# Side-chain replacements in a minibinder for a carbohydrate-binding domain-containing protein

The target is a carbohydrate-binding domain-containing protein from Planctomycetota, possibly a single domain of it.

Target sequence: MLDAICRRAFFQFELPVRFLVKAPRIDGDLRDWPRESLVPPLVELEGDDAFADVYWGWNDDGLFFACDVPNRKGPPKADADAWWKNDGVRICVDTRDARDVKRATRFCHFFYVLPVGGGPNRKAPLVGSHKMSRAKEPPPRCDLTLIKAAAHVERSAYQLEVFIPSACLNGWDPAEHPRIGIFYKIKDSGHGGQHLSVNDELGWNADPSTWATGVLVR

Starting binder: MSIVEEAKKKQDEIIKRLEEADVFSEEGVEKVKEKIVKSMEGTPHFTINEDGLDYFIEIAKKEKEKENK

Here is the predicted structure of the unmutated complex.
Amino acid sequence: MLDAICRRAFFQFELPVRFLVKAPRIDGDLRDWPRESLVPPLVELEGDDAFADVYWGWNDDGLFFACDVPNRKGPPKADADAWWKNDGVRICVDTRDARDVKRATRFCHFFYVLPVGGGPNRKAPLVGSHKMSRAKEPPPRCDLTLIKAAAHVERSAYQLEVFIPSACLNGWDPAEHPRIGIFYKIKDSGHGGQHLSVNDELGWNADPSTWATGVLVR
Amino acid sequence: MSIVEEAKKKQDEIIKRLEEADVFSEEGVEKVKEKIVKSMEGTPHFTINEDGLDYFIEIAKKEKEKENK
């Protein structure tokens, strides 16, 4: 009866986001990420296999994200001009974790990071931001060059690391607002999609109330 | 027990409650919602998303209406 529906939508998840005592270098090497930063593979609630390992972390300078996407039939693809058609990740953050607001506010951020497709030869990571549909107010523009991204690209896998500084996270205040809304989607041409707290059926890309709560813990 | 294992267990419980509930009366809907919300007390990593629950109640109504035809 209810098997074909996004079952994660029953829940509001509250996930720890661990403080990183030693900030990882943003170089594509995930060996310096602690196991405690690993995000639970919530897609398994619908019986799907998680194809990627995903990490969240923070320190006083900002928010860190990483993923490891193994078992590909080839390197990540970035053939299309439109960013959303290429392999990569969406990272969404609400520095207020507003559970009763269905439209994005100035505290809601939508970044995209592709492991390839940037730079003059399209071989570097590509970082961008996306204006969320029907937003009440977009966040202040930030200098996207302050967002650090690095990828390690292999024949059948890639690893991606991202650092989003507090200057790009309007309202970032871990002391007063340790609860943040978080979401990710990995789009992968070989594996499909992997989403944090809901799938594409529930409008996560416009409705921040569908995101999980990340609890910034020391 | 992992967050995923706990959530799978609660999912199964919630689905069963919705299948057994009287979803055609306001009283039956409120009763099943109260039971589901209360069953989540003490879980440290997740709570009920009431908007999601309301959506699933509407789907349960539609499925039971099909069975009655």

All structures and binding outcomes here are computed predictions, with no experiment behind them.

1. The binder's strand residue I48, which rests against target F11, undergoes I48→N. The resulting complex is likely looser than with the starting design, the first incumbent. N48 only grazes target F10 and Q12, and a polar amide is probably a poor substitute for hydrocarbon beside an aromatic ring. I48 stays.

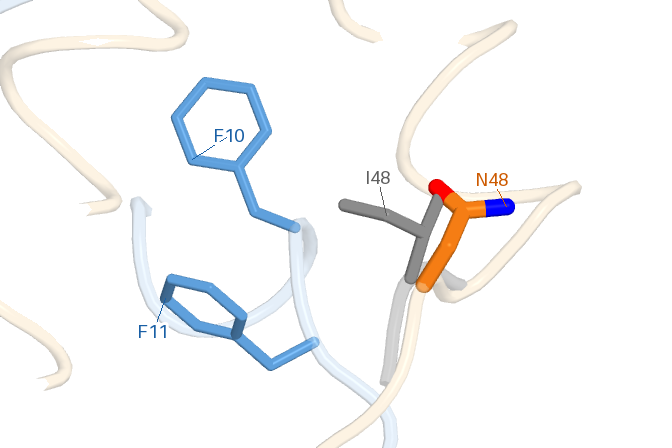
I48→N beside target F10 and F11, with the old side chain gray, the new one orange and target residues blue. Each close-up shows one of several predicted models, with close polar atoms joined by dashes; the text follows the consensus of the predictions, so the two can differ.

2. Two replacements come together in the binder's third helix, G52→F and F56→Y. G52 scarcely reaches target A9, while F56 lies against target I5, A9 and F10. Following the pair, the complex is predicted to be more stable, and both are carried forward. F52 covers target A9 and F10, and Y56 meets target L2 and F10. A ring in place of glycine plausibly buries more nonpolar surface, though this trial cannot divide the credit.

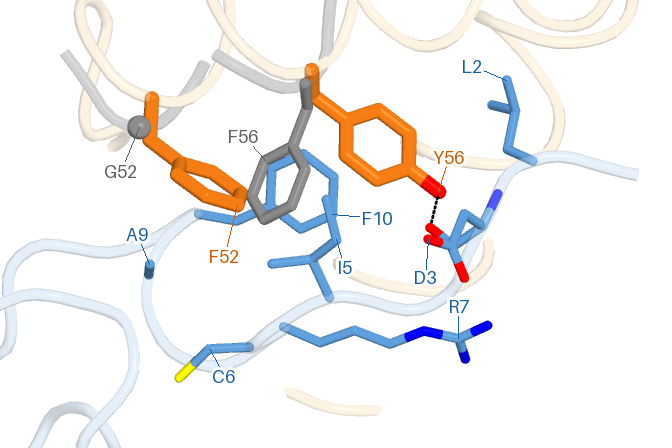
G52→F and F56→Y near target L2, I5, A9 and F10.

3. The binder receives I3→K in its first helix and K33→R in its second. I3 touches target F13, and K33 has no lasting contact with the target. The pair amounts to a large downgrade to predicted binding and is discarded. Neither new side chain holds on to the target, and binder A7 and Q11 lose contacts too. Losing the nonpolar cover on target F13 may loosen the first helix, but neither replacement is tested alone.

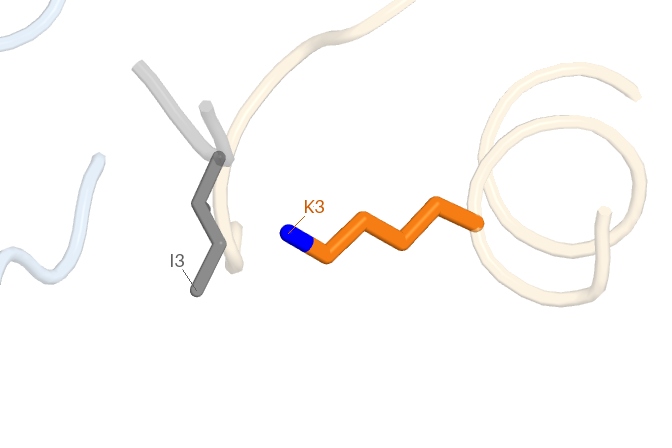
I3→K, with the old binder laid onto the new pose and no target residue near enough to draw.

4. M40→V shortens a side chain in the binder's second helix that reaches target F11. Predicted binding under this replacement is improved, and V40 joins the incumbent. The valine makes no persistent target contact, and a hydrogen bond from binder N49 to the backbone of target A9 disappears. The contacts do not explain the gain.

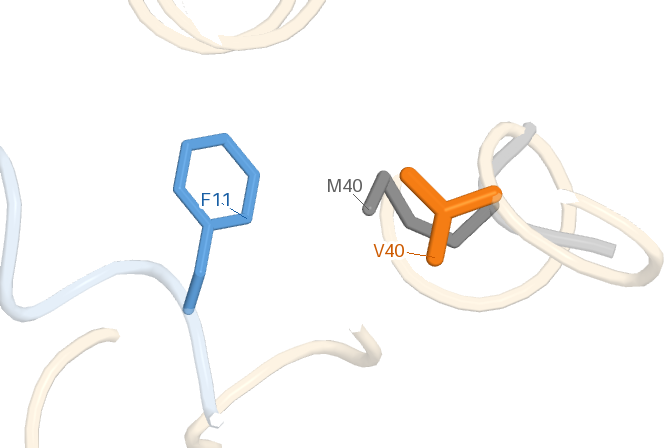
M40→V near target F11.

5. Q11→V falls in the binder's first helix, where the glutamine lies against target R7 and F11 and hydrogen-bonds to the backbone of that arginine. Set against the incumbent, the variant is predicted to bind better and takes its place. V11 gives up the hydrogen bond but touches target F10 as well as R7 and F11, while binder D12 gains a salt bridge to target R7. A compact nonpolar group apparently suits these adjacent rings better than an amide does.

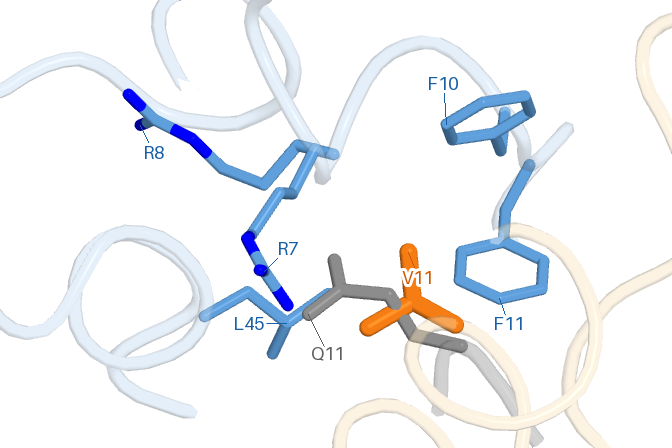
Q11→V among target R7, F10, F11 and L45.

6. The binder takes A7→S and Y56→M together. A7 sits against target F11, F13 and L45, and Y56 against target L2, I5 and F10. The binder ends up with about the same predicted binding, so the incumbent stands. S7 keeps target F11 and L45, M56 meets target A4 and F10, and binder L18 and E19 pick up target L2. These new contacts may offset the lost ones.

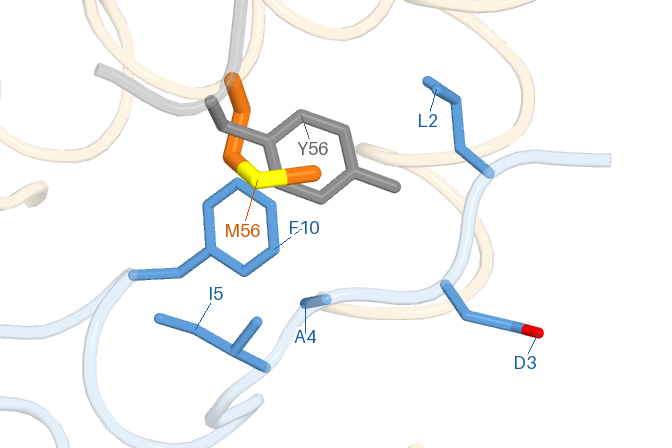
Y56→M near target L2, A4, I5 and F10.

7. N49→S alters a binder loop residue that touches target F11 and shares a backbone hydrogen bond with target F10. The complex is likely no different in strength from the incumbent's, and N49 is retained. Serine loses the contact with target F11 but keeps the hydrogen bond, which suggests that the main chain does the useful work here.

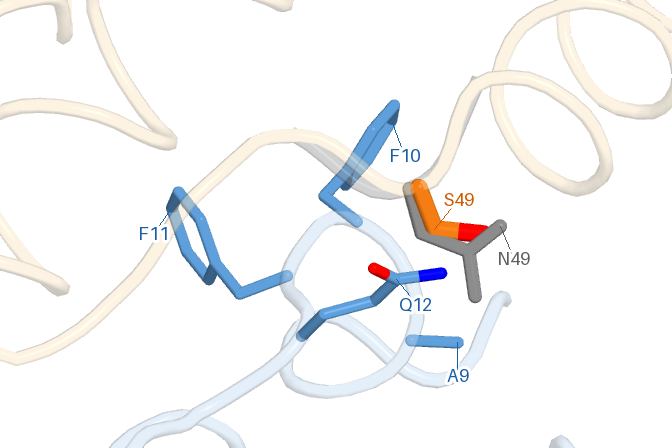
N49→S alongside target A9, F10, F11 and Q12.

8. I48→W places a bulky ring in the binder's strand, where isoleucine contacts target F11. Following this replacement, the modelled complex is far less stable, and I48 remains. W48 lies on target F10 instead, and the salt bridge from binder D12 and the contact of binder F52 with target I5 are lost. Since asparagine also fares poorly, the site seems to need both nonpolar character and moderate size.

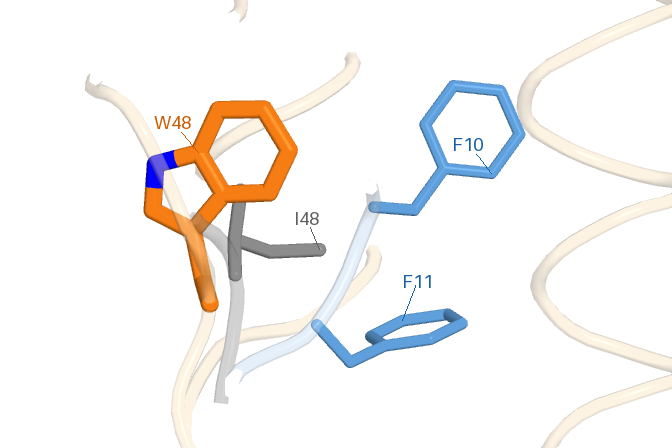
I48→W beside target F10 and F11.

9. N49→F in the binder's loop is paired with L53→I in its third helix. N49 touches target F11 and bonds to the backbone of target F10, whose ring L53 contacts. Together they count as a downgrade to predicted binding, and neither is kept. F49 preserves the backbone bond and spreads over target A9, F11, Q12 and T210, while I53 still meets target F10. The broader contact leaves the loss unexplained, and either replacement could be responsible.

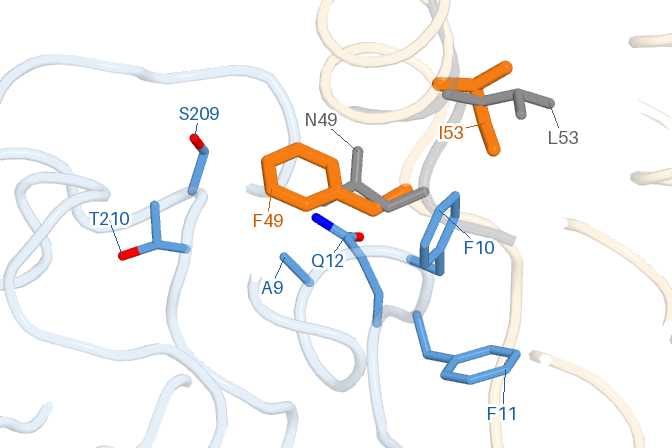
N49→F and L53→I near target A9, F10, F11, Q12 and T210.

10. I14→N changes a residue of the binder's first helix that spans target F10 and F11. Binding is predicted to be impaired, and I14 is retained. N14 reaches only target F10, and binder I15 and F52 both lose touch with that ring. An amide probably disturbs the nonpolar cluster around the two phenylalanines.

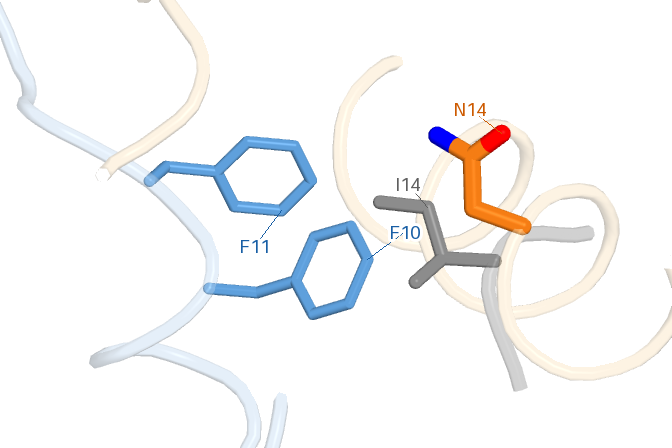
I14→N facing target F10 and F11.

11. D12→N removes the charge from a residue in the binder's first helix that forms a salt bridge with target R7. The computed comparison finds variant and incumbent roughly equivalent, so D12 stays. N12 hydrogen-bonds to the same arginine, suggesting that a neutral polar partner is enough.

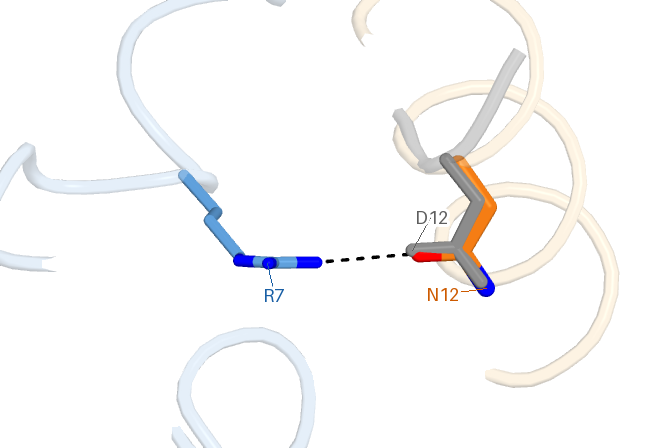
D12→N next to target R7.

12. F52→S takes from the binder's third helix a ring that now contacts target I5, A9, F10 and L202. The binder is expected to end up binding worse, and F52 is kept. Serine makes a hydrogen bond to the backbone of target A9, while binder L53 and Y56 each lose a contact. That bond apparently cannot repay the lost nonpolar burial.

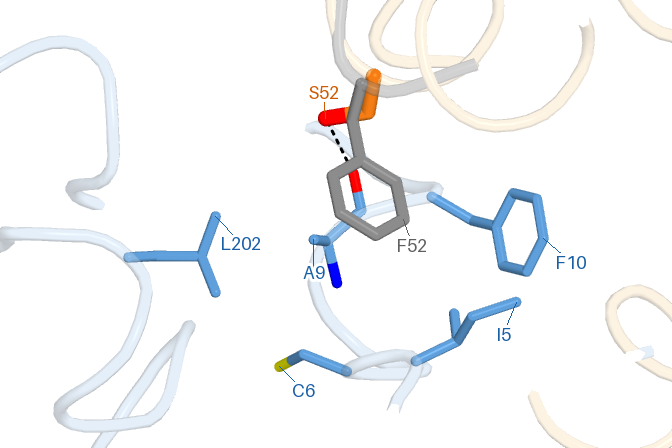
F52→S near target I5, A9, F10 and L202.

13. The binder receives D12→E and Y56→F. D12 pairs with target R7, and Y56 rests on target L2, I5 and F10. The complex bearing both is likely looser than the incumbent's, and they are dropped. E12 keeps the salt bridge, F56 trades target L2 for A9, and binder L53 slips off target F10. The shifted packing or the longer acid could be the cause. A strict need for tyrosine is doubtful, since methionine was tolerated alongside A7→S.

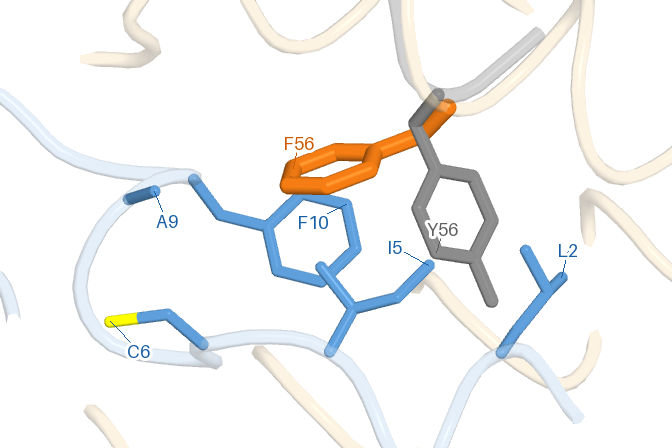
Y56→F near target L2, I5, A9 and F10.

14. T43→V replaces a hydroxyl with a methyl in a binder loop, at a residue without regular target contact. Afterward the complex is predicted to be about equally stable, and T43 remains. Valine likewise stays clear of the target, which probably explains the indifference.

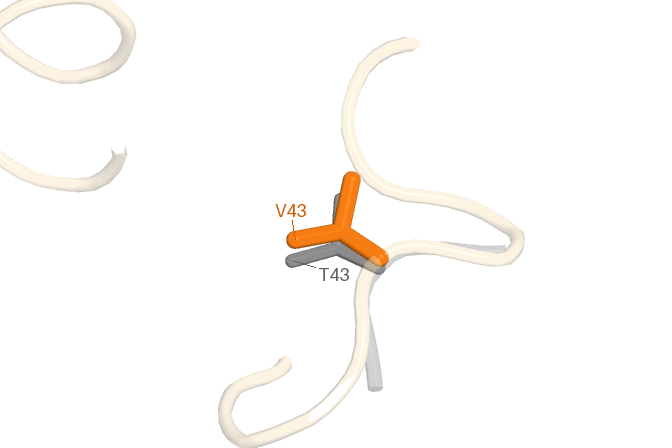
T43→V, with no target residue near enough to draw.

15. F46→S concerns the binder's strand, where the ring lies against target F11 and F13. This is a severe downgrade to predicted binding, and F46 stays. S46 still touches both residues, but binder I15 and L53 lose target F10. Serine presumably buries much less of the two rings and gives the surrounding side chains less support.

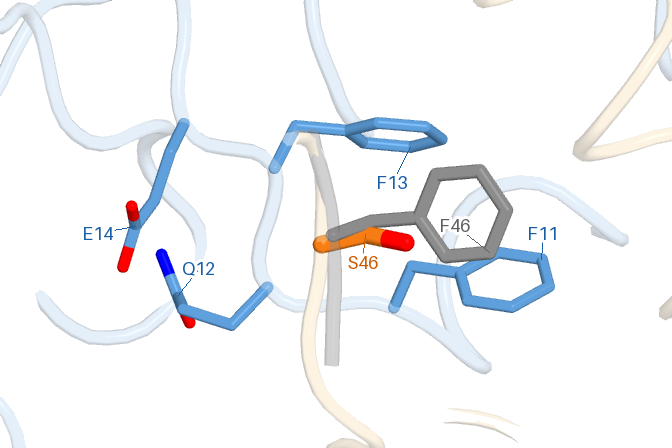
F46→S beside target F11, Q12, F13 and E14.

16. F46→N puts an amide at the same binder position, again replacing the ring that contacts target F11 and F13. Predicted binding is greatly impaired, and the incumbent is unchanged. N46 reaches both residues, yet binder I48 shifts from target F11 to F10, and the salt bridge from binder D12 breaks. Both polar variants suggest that proximity is not enough without a broad nonpolar face.

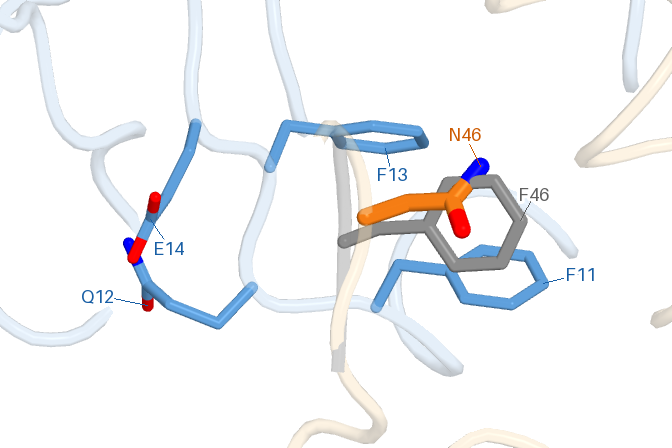
F46→N beside target F11, Q12, F13 and E14.

17. F52→G restores the binder's original glycine, removing the ring that meets target I5, A9, F10 and L202. Compared with the incumbent, predicted binding is worse, so F52 stays. G52 just brushes target A9, and binder D12 loses its salt bridge. Because Y56 is unchanged, this reversal shows a contribution from F52 itself, probably through nonpolar burial and perhaps also a steadier helix.

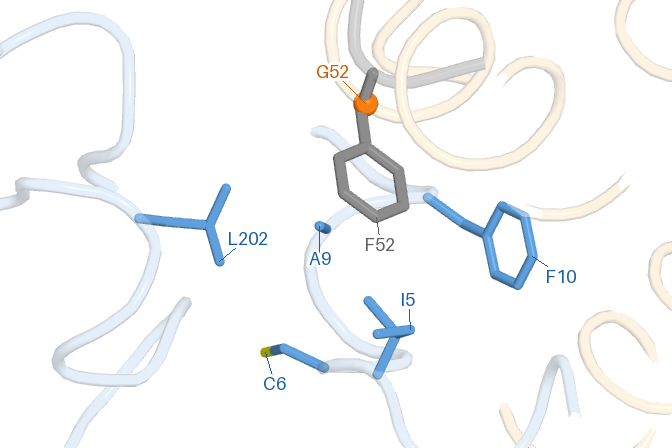
F52→G near target I5, A9, F10 and L202.

The best design overall is the incumbent from trial 5, carrying Q11→V, M40→V, G52→F and F56→Y. It is predicted to bind far better than the starting design, and its interface is modelled with confidence.

Final binder: MSIVEEAKKKVDEIIKRLEEADVFSEEGVEKVKEKIVKSVEGTPHFTINEDFLDYYIEIAKKEKEKENK

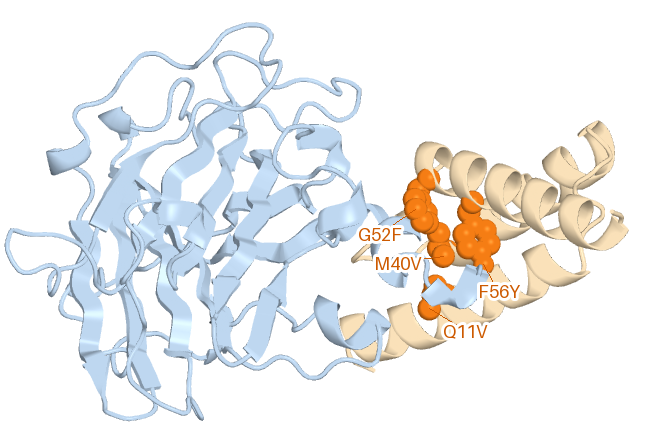
The whole final complex, with the target pale blue, the binder pale orange and the side chains that differ from the start as orange spheres.

The predictions favor a binder that surrounds target F10, F11 and F13 with nonpolar side chains. They call for a large ring at binder 46, medium aliphatic groups at 14 and 48, and valine over glutamine at 11. A ring at binder 52 extends this cover to target I5, A9 and L202. Isoleucine at binder 3 and tyrosine at 56 are worth keeping, although they were changed only in pairs, and valine is preferred to methionine at 40 for reasons that remain unclear.

Backbone hydrogen bonds from binder H45, T47 and N49 to target E14, Q12 and F10 align the binder's strand in the model, and a small polar side chain suffices at 49. Binder D51 pairs with target K102 but is untested, while either aspartate or asparagine at binder 12 serves target R7. The predictions disfavor small or polar residues at binder 46 and 52, asparagine at 14 or 48, and a group as bulky as tryptophan at 48.